Q: The target is a nuclear transport factor 2 family protein from Rhodohalobacter: MKKLTWFLLILLSTSPIMAQSFEESMDESDDVRETIMTLFEGMESADGDVLRSVLDENATLHTVKSTETGTELDETDISSFIESVEGSEPGTLIEEILYISVNVDGDLATAWMDYHFYRGVEFSHCGVNSMNLIRKAGEWKIFSIVDTRRTEDCME

The starting minibinder is: MKKMSEFNQEFFEKNPETRELMEELEELFEQFEASEDPEEKRELAEQILEVMNAIVKSGAFTFEEEDYLKEVGKIVIEVLQ

Predicted structure:
């Protein structure tokens, strides 16, 4: 559009652009959220193949722990995590997500979520998951998970 | 349509920007539903889309909000076509 066409700009509706932008952003956000929920479904079903379908092969898992002597960053080997899930009984590893925020920039996504973790019906702990995801060949994969764990001051 | 009181109130307390946008969205959608003027409905639909895009851009919303946004979006986009 030329600058001298300011009256024509008033006649041009932005509704198709806004509608398309909304639909694309919702689809993109939904894809990331679905990938994350698939991880937790795999944990609950004790299915390592489901976990591998959404974890990048070089994915990392860390826990930020506060101790009386300071803050520690613990690492869990991703293959050890998968083996632990495979060794559980289906229906015991239950992660309940209370809410989740997702940001996407091209082939990078970040997610921040509050969770409650249960072993069967028994409350175990709560905290936050912070995740990074990468899109490869049209598919999202989780490549970083960092969590906190506590038994008090849980989100409800 | 789902009312603000039916959403998770603790989420809204932790995410006040999303709460404010969702409250604005509810108010606009009530006006949209109450309007019998097609031009007014189109103007409200555009305002609703702007607010919904802001919510999605923030990234801070639950699956309940996502479902609500999809449902409202389907209704208001149809009016704009």

All structures and effects on binding here are computed estimates, untested by experiment.

Do the binder edits Glu10Gln, Phe11Lys, Leu49Ala and Phe63Tyr together disrupt association with the target?

A: Yes, predicted association is severely disrupted, so the starting design remains the running best. There, Glu10 touches target Met155 and Glu156, Phe11 target Tyr99, Leu49 target Met18, Ala19 and Phe22, and Phe63 target Arg33, Met37 and Ile100. The variant cannot be placed reliably. Lost hydrophobic packing is a plausible cause, but no single edit can be blamed.

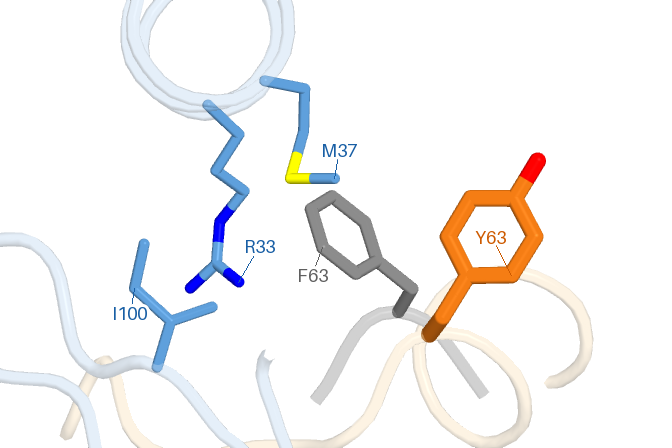
Phe63Tyr, overlaid on the earlier pose, with the old side chain gray, the new one orange, and target Arg33, Met37 and Ile100 blue. Only one of the repeated predictions is pictured each time, with dashes for its possible hydrogen bonds; the text goes by what most predictions agree on, which may be fewer bonds.

Q: In the model, does Glu10Asp tighten or loosen the complex?

A: Neither; modelled binding is about the same, and Glu10 stays. Glutamate lies against target Met155 and Glu156 and hydrogen-bonds to the latter's backbone. The shorter aspartate meets target Tyr99 instead, suggesting that those contacts with the target's tail are replaceable.

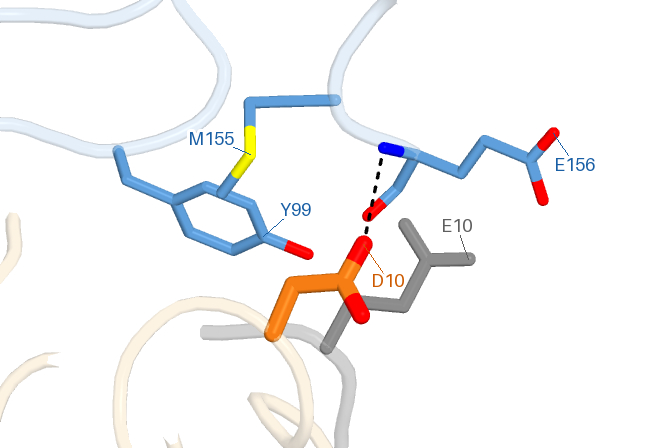
Glu10Asp with target Tyr99, Met155 and Glu156.

Q: Is the variant with Asn8Arg, Asn53Lys, Phe61Thr and Glu66Leu a stronger binder than the running best?

A: No, it is predicted to be weaker and is dropped. Arg8 reaches target Tyr99 and Glu156, and Leu66 still touches target Met26. However, Lys53 trades asparagine's hydrogen bonds to the backbone of target Met18 and Phe22 for one to Ser21, and Thr61 loses hold of target Arg33. Binder Val56 and Leu69 also leave target Phe22. These losses probably outweigh the gains.

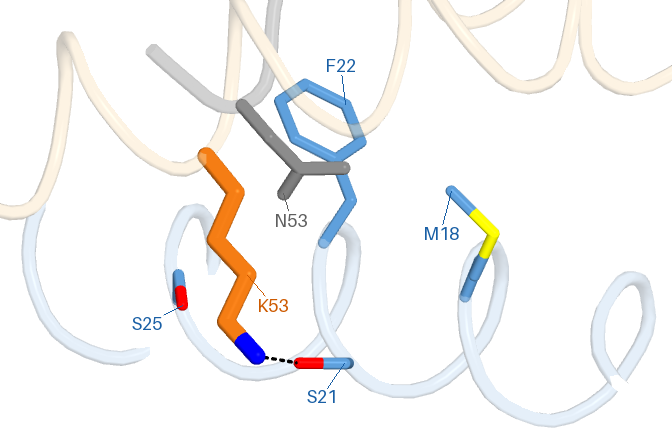
Asn53Lys with target Met18, Ser21, Phe22 and Ser25.

Q: Does Met4Asn cost us anything in binding?

A: No, it gains predicted binding and becomes the running best. Neither side chain has a lasting contact with the target, so the effect appears indirect. Binder Asn53 adds a hydrogen bond to target Ser21 and binder Phe63 reaches target Ile97, while binder Leu69 leaves target Phe22. The contacts do not reveal how the edit causes this.

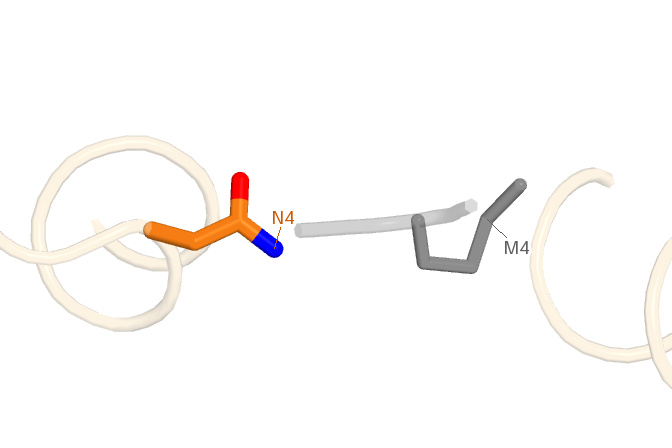
Met4Asn, with the old binder overlaid on the new pose and no target residue near enough to draw.

Q: Is combining Asn15Leu, Met52Asp, Asn53Ser and Ala60Phe a gain or a loss for binding, in your view?

A: Seemingly a large loss, going by the prediction, so it is set aside. Leu15 gives up a hydrogen bond to target Tyr99, and Ser53 loses those to target Met18, Ser21 and Phe22. Asp52 puts a charge against target Phe22, whose ring probably prefers nonpolar methionine. Phe60 settles against target Tyr99 and Ser101, apparently without compensating.

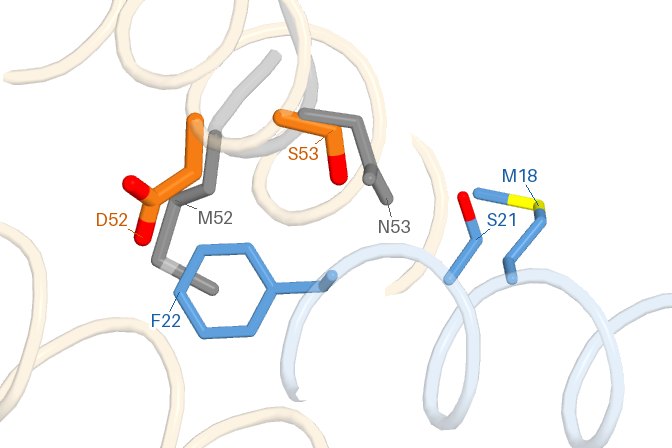
Asn53Ser and Met52Asp with target Met18, Ser21 and Phe22.

Q: Does Phe61Met undermine what the running best already does well?

A: Yes, it undermines predicted binding, so Phe61 stays. This loop residue rests on target Arg33 and hydrogen-bonds to it through the backbone, whereas methionine only grazes it. Binder Gly59 also loses its bond to that arginine, although binder Glu66 gains a salt bridge there. The flat ring may support the loop better than a flexible chain.

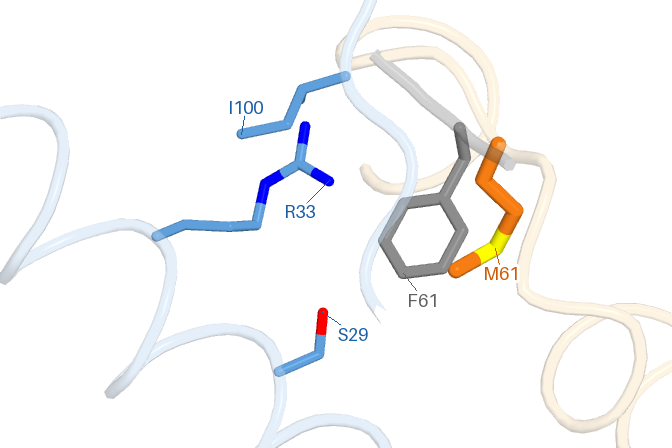
Phe61Met with target Ser29, Arg33 and Ile100.

Q: Do Glu46Ile, Glu50Val, Phe63Leu and Leu80Tyr disrupt association?

A: Yes, predicted association is badly disrupted, with no dependable pose, and none is kept. Glu50 and Leu80 have little contact to lose. Isoleucine, however, cannot reproduce Glu46's hydrogen bond to target Ser15, and leucine offers less surface than Phe63 to target Arg33, Met37, Ile97 and Ile100. Either could contribute.

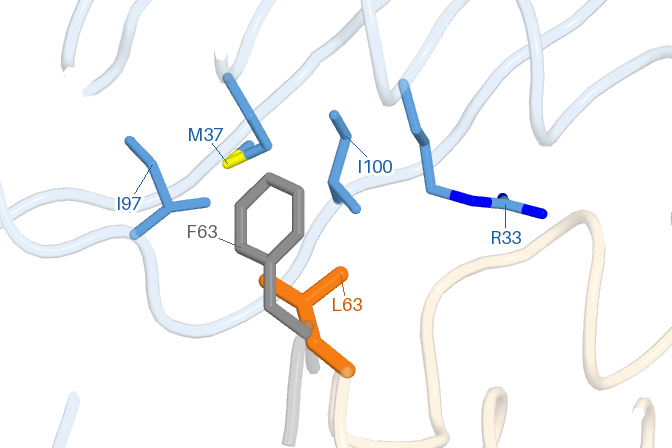
Phe63Leu with target Arg33, Met37, Ile97 and Ile100.

Q: Does Phe7Leu tighten or loosen the modelled complex?

A: It loosens the modelled complex greatly, so the running best stands. Both versions of this first-helix residue touch target Glu156, and leucine adds target Tyr99. Other packing is gained too, while binder Gly59 loses its backbone hydrogen bond to target Arg33. That may matter, but the contacts hardly explain so large a drop.

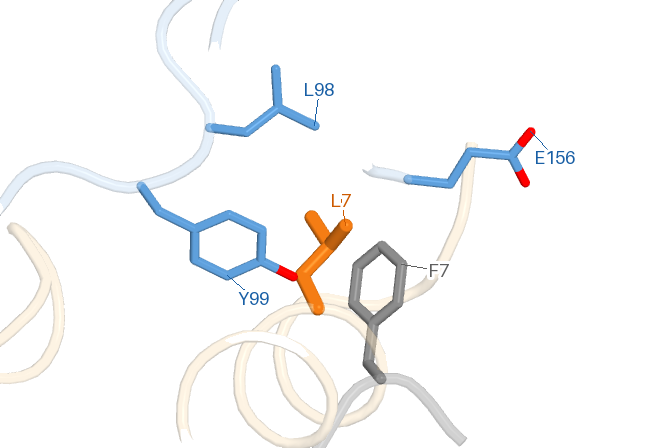
Phe7Leu with target Leu98, Tyr99 and Glu156.

Q: Is the Phe7Val, Leu49Phe, Ser58Leu and Phe61Lys variant stronger than the running best?

A: No, it is predicted to be far weaker and is discarded. Without a trustworthy pose, explanations are tentative. Phenylalanine may crowd the place where Leu49 fits against target Met18, Ala19 and Phe22, and Lys61 would bring a positive charge toward target Arg33. The other edits affect contact with target Glu156 and the fringe near target Ser101 and Asn103.

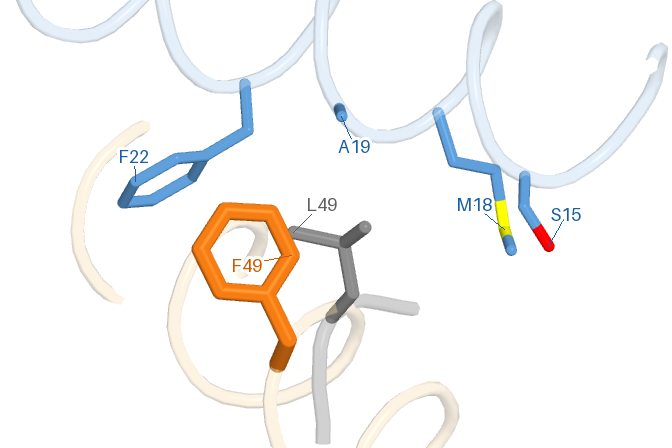
Leu49Phe, overlaid on the earlier pose, with target Ser15, Met18, Ala19 and Phe22.

Q: Do Lys57Gln, Phe61Asn, Phe63Lys and Lys70Phe cost us any binding?

A: Yes, much predicted binding is lost, and the edits are dropped. No convincing complex emerges. Lys57 only brushes target Asn103, but the other edits remove both rings lying against target Arg33 and the salt bridge from Lys70 to target Asp30. Lys63 also seems poorly suited to a hydrophobic patch bordered by arginine.

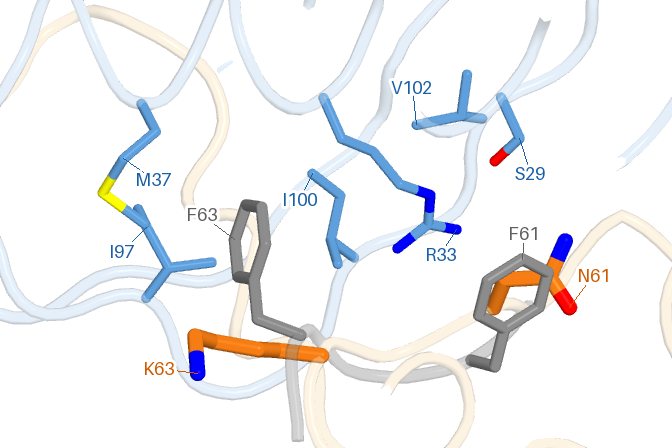
Phe63Lys and Phe61Asn, overlaid on the earlier pose, with target Ser29, Arg33, Met37, Ile97, Ile100 and Val102.

Q: Would you call Val56Met a gain or a loss?

A: A predicted gain, and it joins Met4Asn in the running best. This second-helix position touches target Phe22, Ser25 and Met26 before and after. Longer, more flexible methionine may fill that space better, and it generally suits helices better than valine. Binder Glu66 also gains packing against target Met26, as does binder Lys70 against target Asp30.

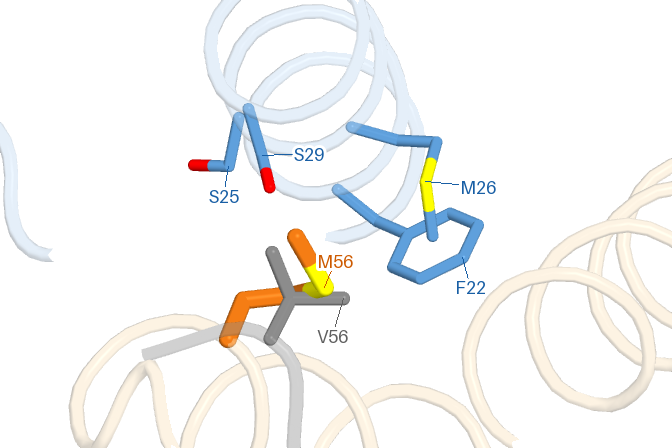
Val56Met with target Phe22, Ser25, Met26 and Ser29.

Q: Does Phe61Tyr undermine the running best?

A: Yes, it sharply undermines predicted binding and is not kept. Tyrosine preserves the contacts with target Arg33 and adds a hydrogen bond to target Ser29, but binder Gly59 loses its bond to that arginine. Accommodating the hydroxyl may shift the loop; an extra hydrogen bond need not be a net benefit.

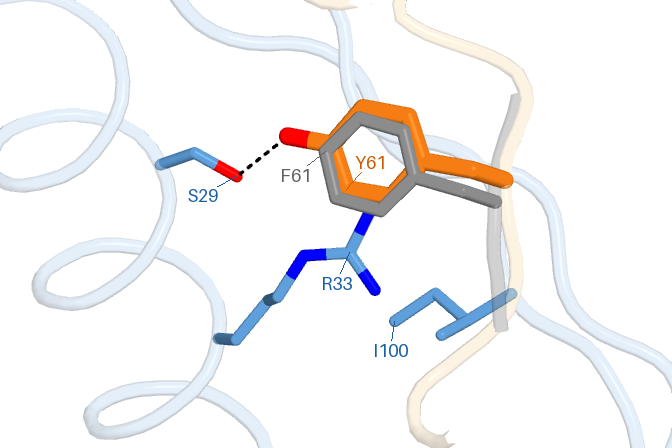
Phe61Tyr with target Ser29, Arg33 and Ile100.

Q: Does Lys3Asn disrupt association?

A: No, predicted association is essentially unaffected, and Lys3 stays. Neither residue, at the start of the first helix, consistently reaches the target, which probably explains why removing the charge matters little.

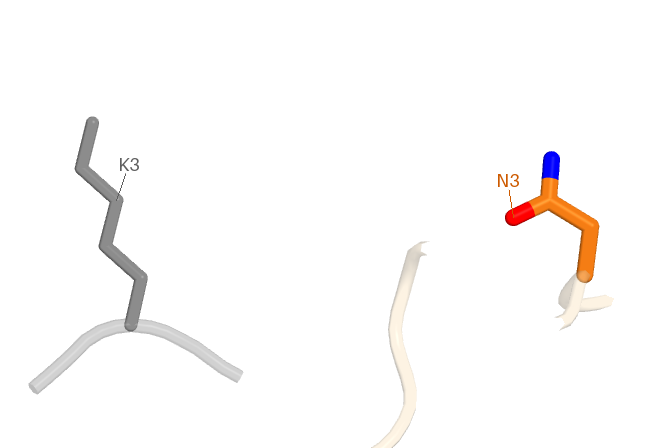
Lys3Asn, with the old binder overlaid on the new pose and no target residue close enough to show.

Q: Do Lys2Arg, Lys14Ala, Met52Gly and Phe63Met tighten or loosen the complex?

A: They loosen the modelled complex drastically, leaving its arrangement uncertain, and are rejected. In the running best, Lys2 touches target Glu156, Lys14 target Met155, and Met52 target Phe22. Glycine removes that last side chain and may destabilize the second helix, while Met63 takes the ring away from the patch around target Met37. Their shares cannot be separated here.

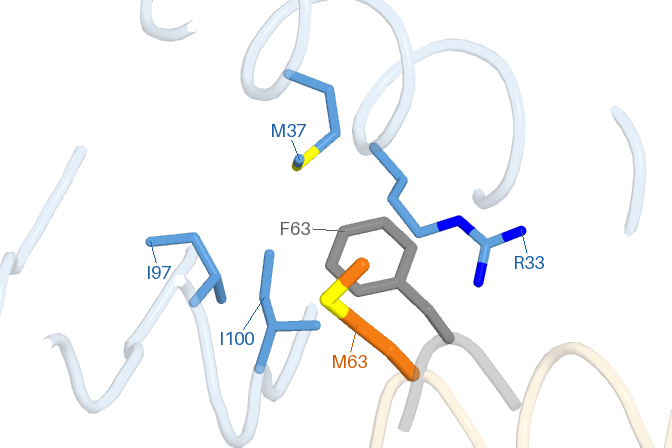
Phe63Met with target Arg33, Met37, Ile97 and Ile100.

Q: Is the Thr62Ile variant a stronger binder than the running best?

A: No, it is computed to be much weaker, so Thr62 stays. Threonine only skims the target, whereas isoleucine presses against target Tyr99. Yet binder Gly59 loses its hydrogen bond to target Arg33, and binder Lys70 its packing against target Asp30. The bulkier residue may gain its contact at the expense of the loop's fit.

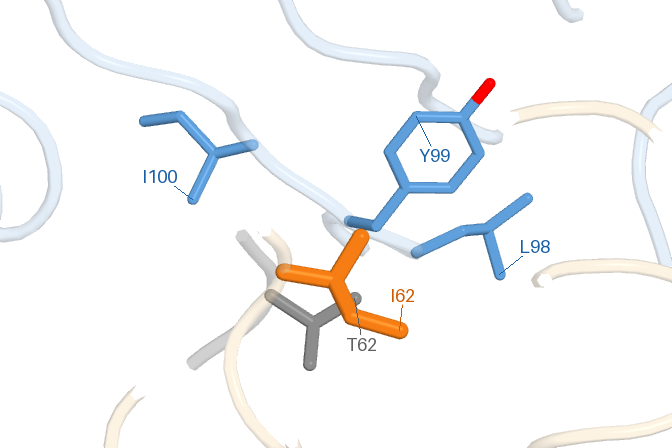
Thr62Ile with target Leu98, Tyr99 and Ile100.

Q: Does Phe63Met alone cost us anything?

A: Yes, a great deal of predicted binding is lost, and Phe63 stays. From the third helix, its ring covers target Arg33, Met37, Ile97 and Ile100; methionine merely brushes the first and last. Binder Ser58 also loses a backbone hydrogen bond to target Asn103. Being hydrophobic seems insufficient here without the ring's size and shape.

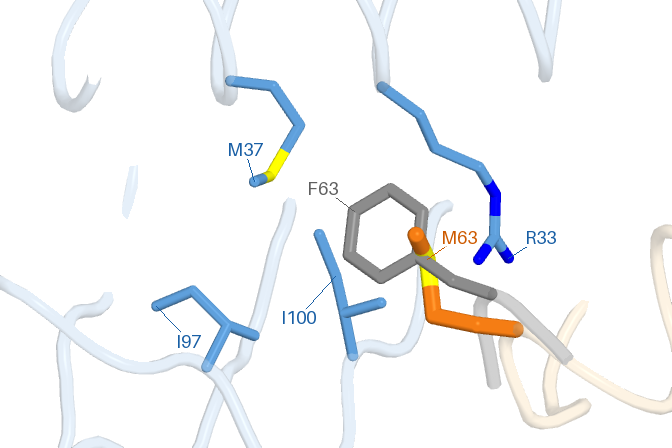
Phe63Met on its own, with target Arg33, Met37, Ile97 and Ile100.

Q: Do you see Lys2Ser, Phe7Leu, Asn15Val and Glu66Arg together as a gain or a loss?

A: Seemingly a gain in predicted binding, and all four enter the running best. Glu66 sits near the like charge of target Asp30; arginine forms salt bridges with target Asp30 and Glu34 while still touching Met26. Binder Val15 and Arg19 gain packing against target Tyr99 as binder Phe11 leaves it. Ser2 lets go of target Glu156, and position 7 now lacks steady contact with either side chain.

Charge matching is an attractive explanation, but no variant isolates it. Phe7Leu, harmful alone in an earlier background, is either tolerated or outweighed here.

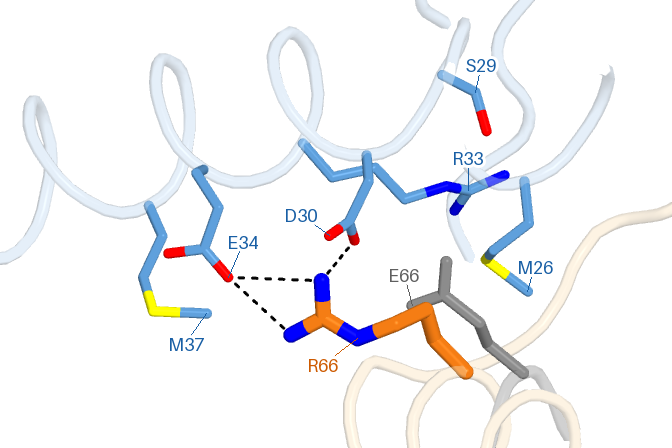
Glu66Arg with target Met26, Ser29, Asp30, Arg33, Glu34 and Met37.

Q: Which design is best overall?

A: The one carrying Lys2Ser, Met4Asn, Phe7Leu, Asn15Val, Val56Met and Glu66Arg. It has a confidently modelled interface and is predicted to bind far better than the start: MSKNSELNQEFFEKVPETRELMEELEELFEQFEASEDPEEKRELAEQILEVMNAIMKSGAFTFEERDYLKEVGKIVIEVLQ

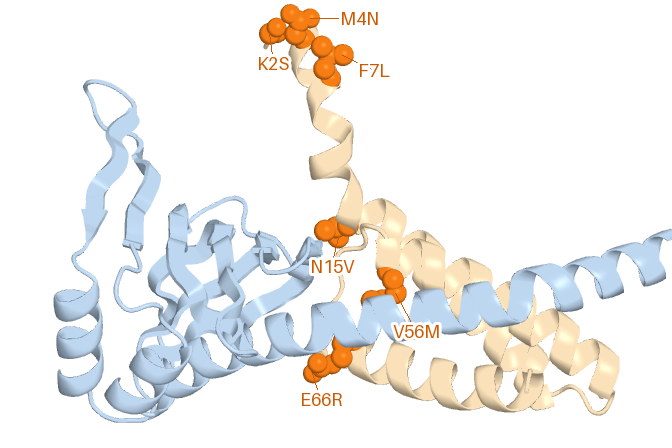
The whole final complex, with the target pale blue, the binder pale orange and side chains that differ from the start as orange spheres.

Q: What does this target want from a binder?

A: The predictions favor nonpolar cover for the target helix bearing Met18, Ala19, Phe22 and Met26, supplied by binder Leu49, Met52, Met56, Leu69 and Ile77. Among these, only the preference for methionine over valine at 56 is isolated. Alongside them, binder Asn53 hydrogen-bonds to target Met18, Ser21 and Phe22, and binder Glu46 to target Ser15.

They also favor phenylalanine at binder positions 61 and 63, against target Arg33 and the neighboring hydrophobic patch, with threonine between them. The best design meets the target's acidic Asp30 and Glu34 region with positive Arg66 and Lys70, and target Tyr99 with Val15 and Arg19, though that evidence comes from combined edits.

The predictions argue against methionine at binder 61 or 63, tyrosine at 61 and isoleucine at 62, and, less directly, against charging or stripping away the side chains facing target Phe22. Several unfavorable variants lose the bond from binder Gly59 to target Arg33, yet the best design's Gly59 bonds to target Ser101 instead. The fit of the whole loop therefore seems more worth preserving than any one hydrogen bond.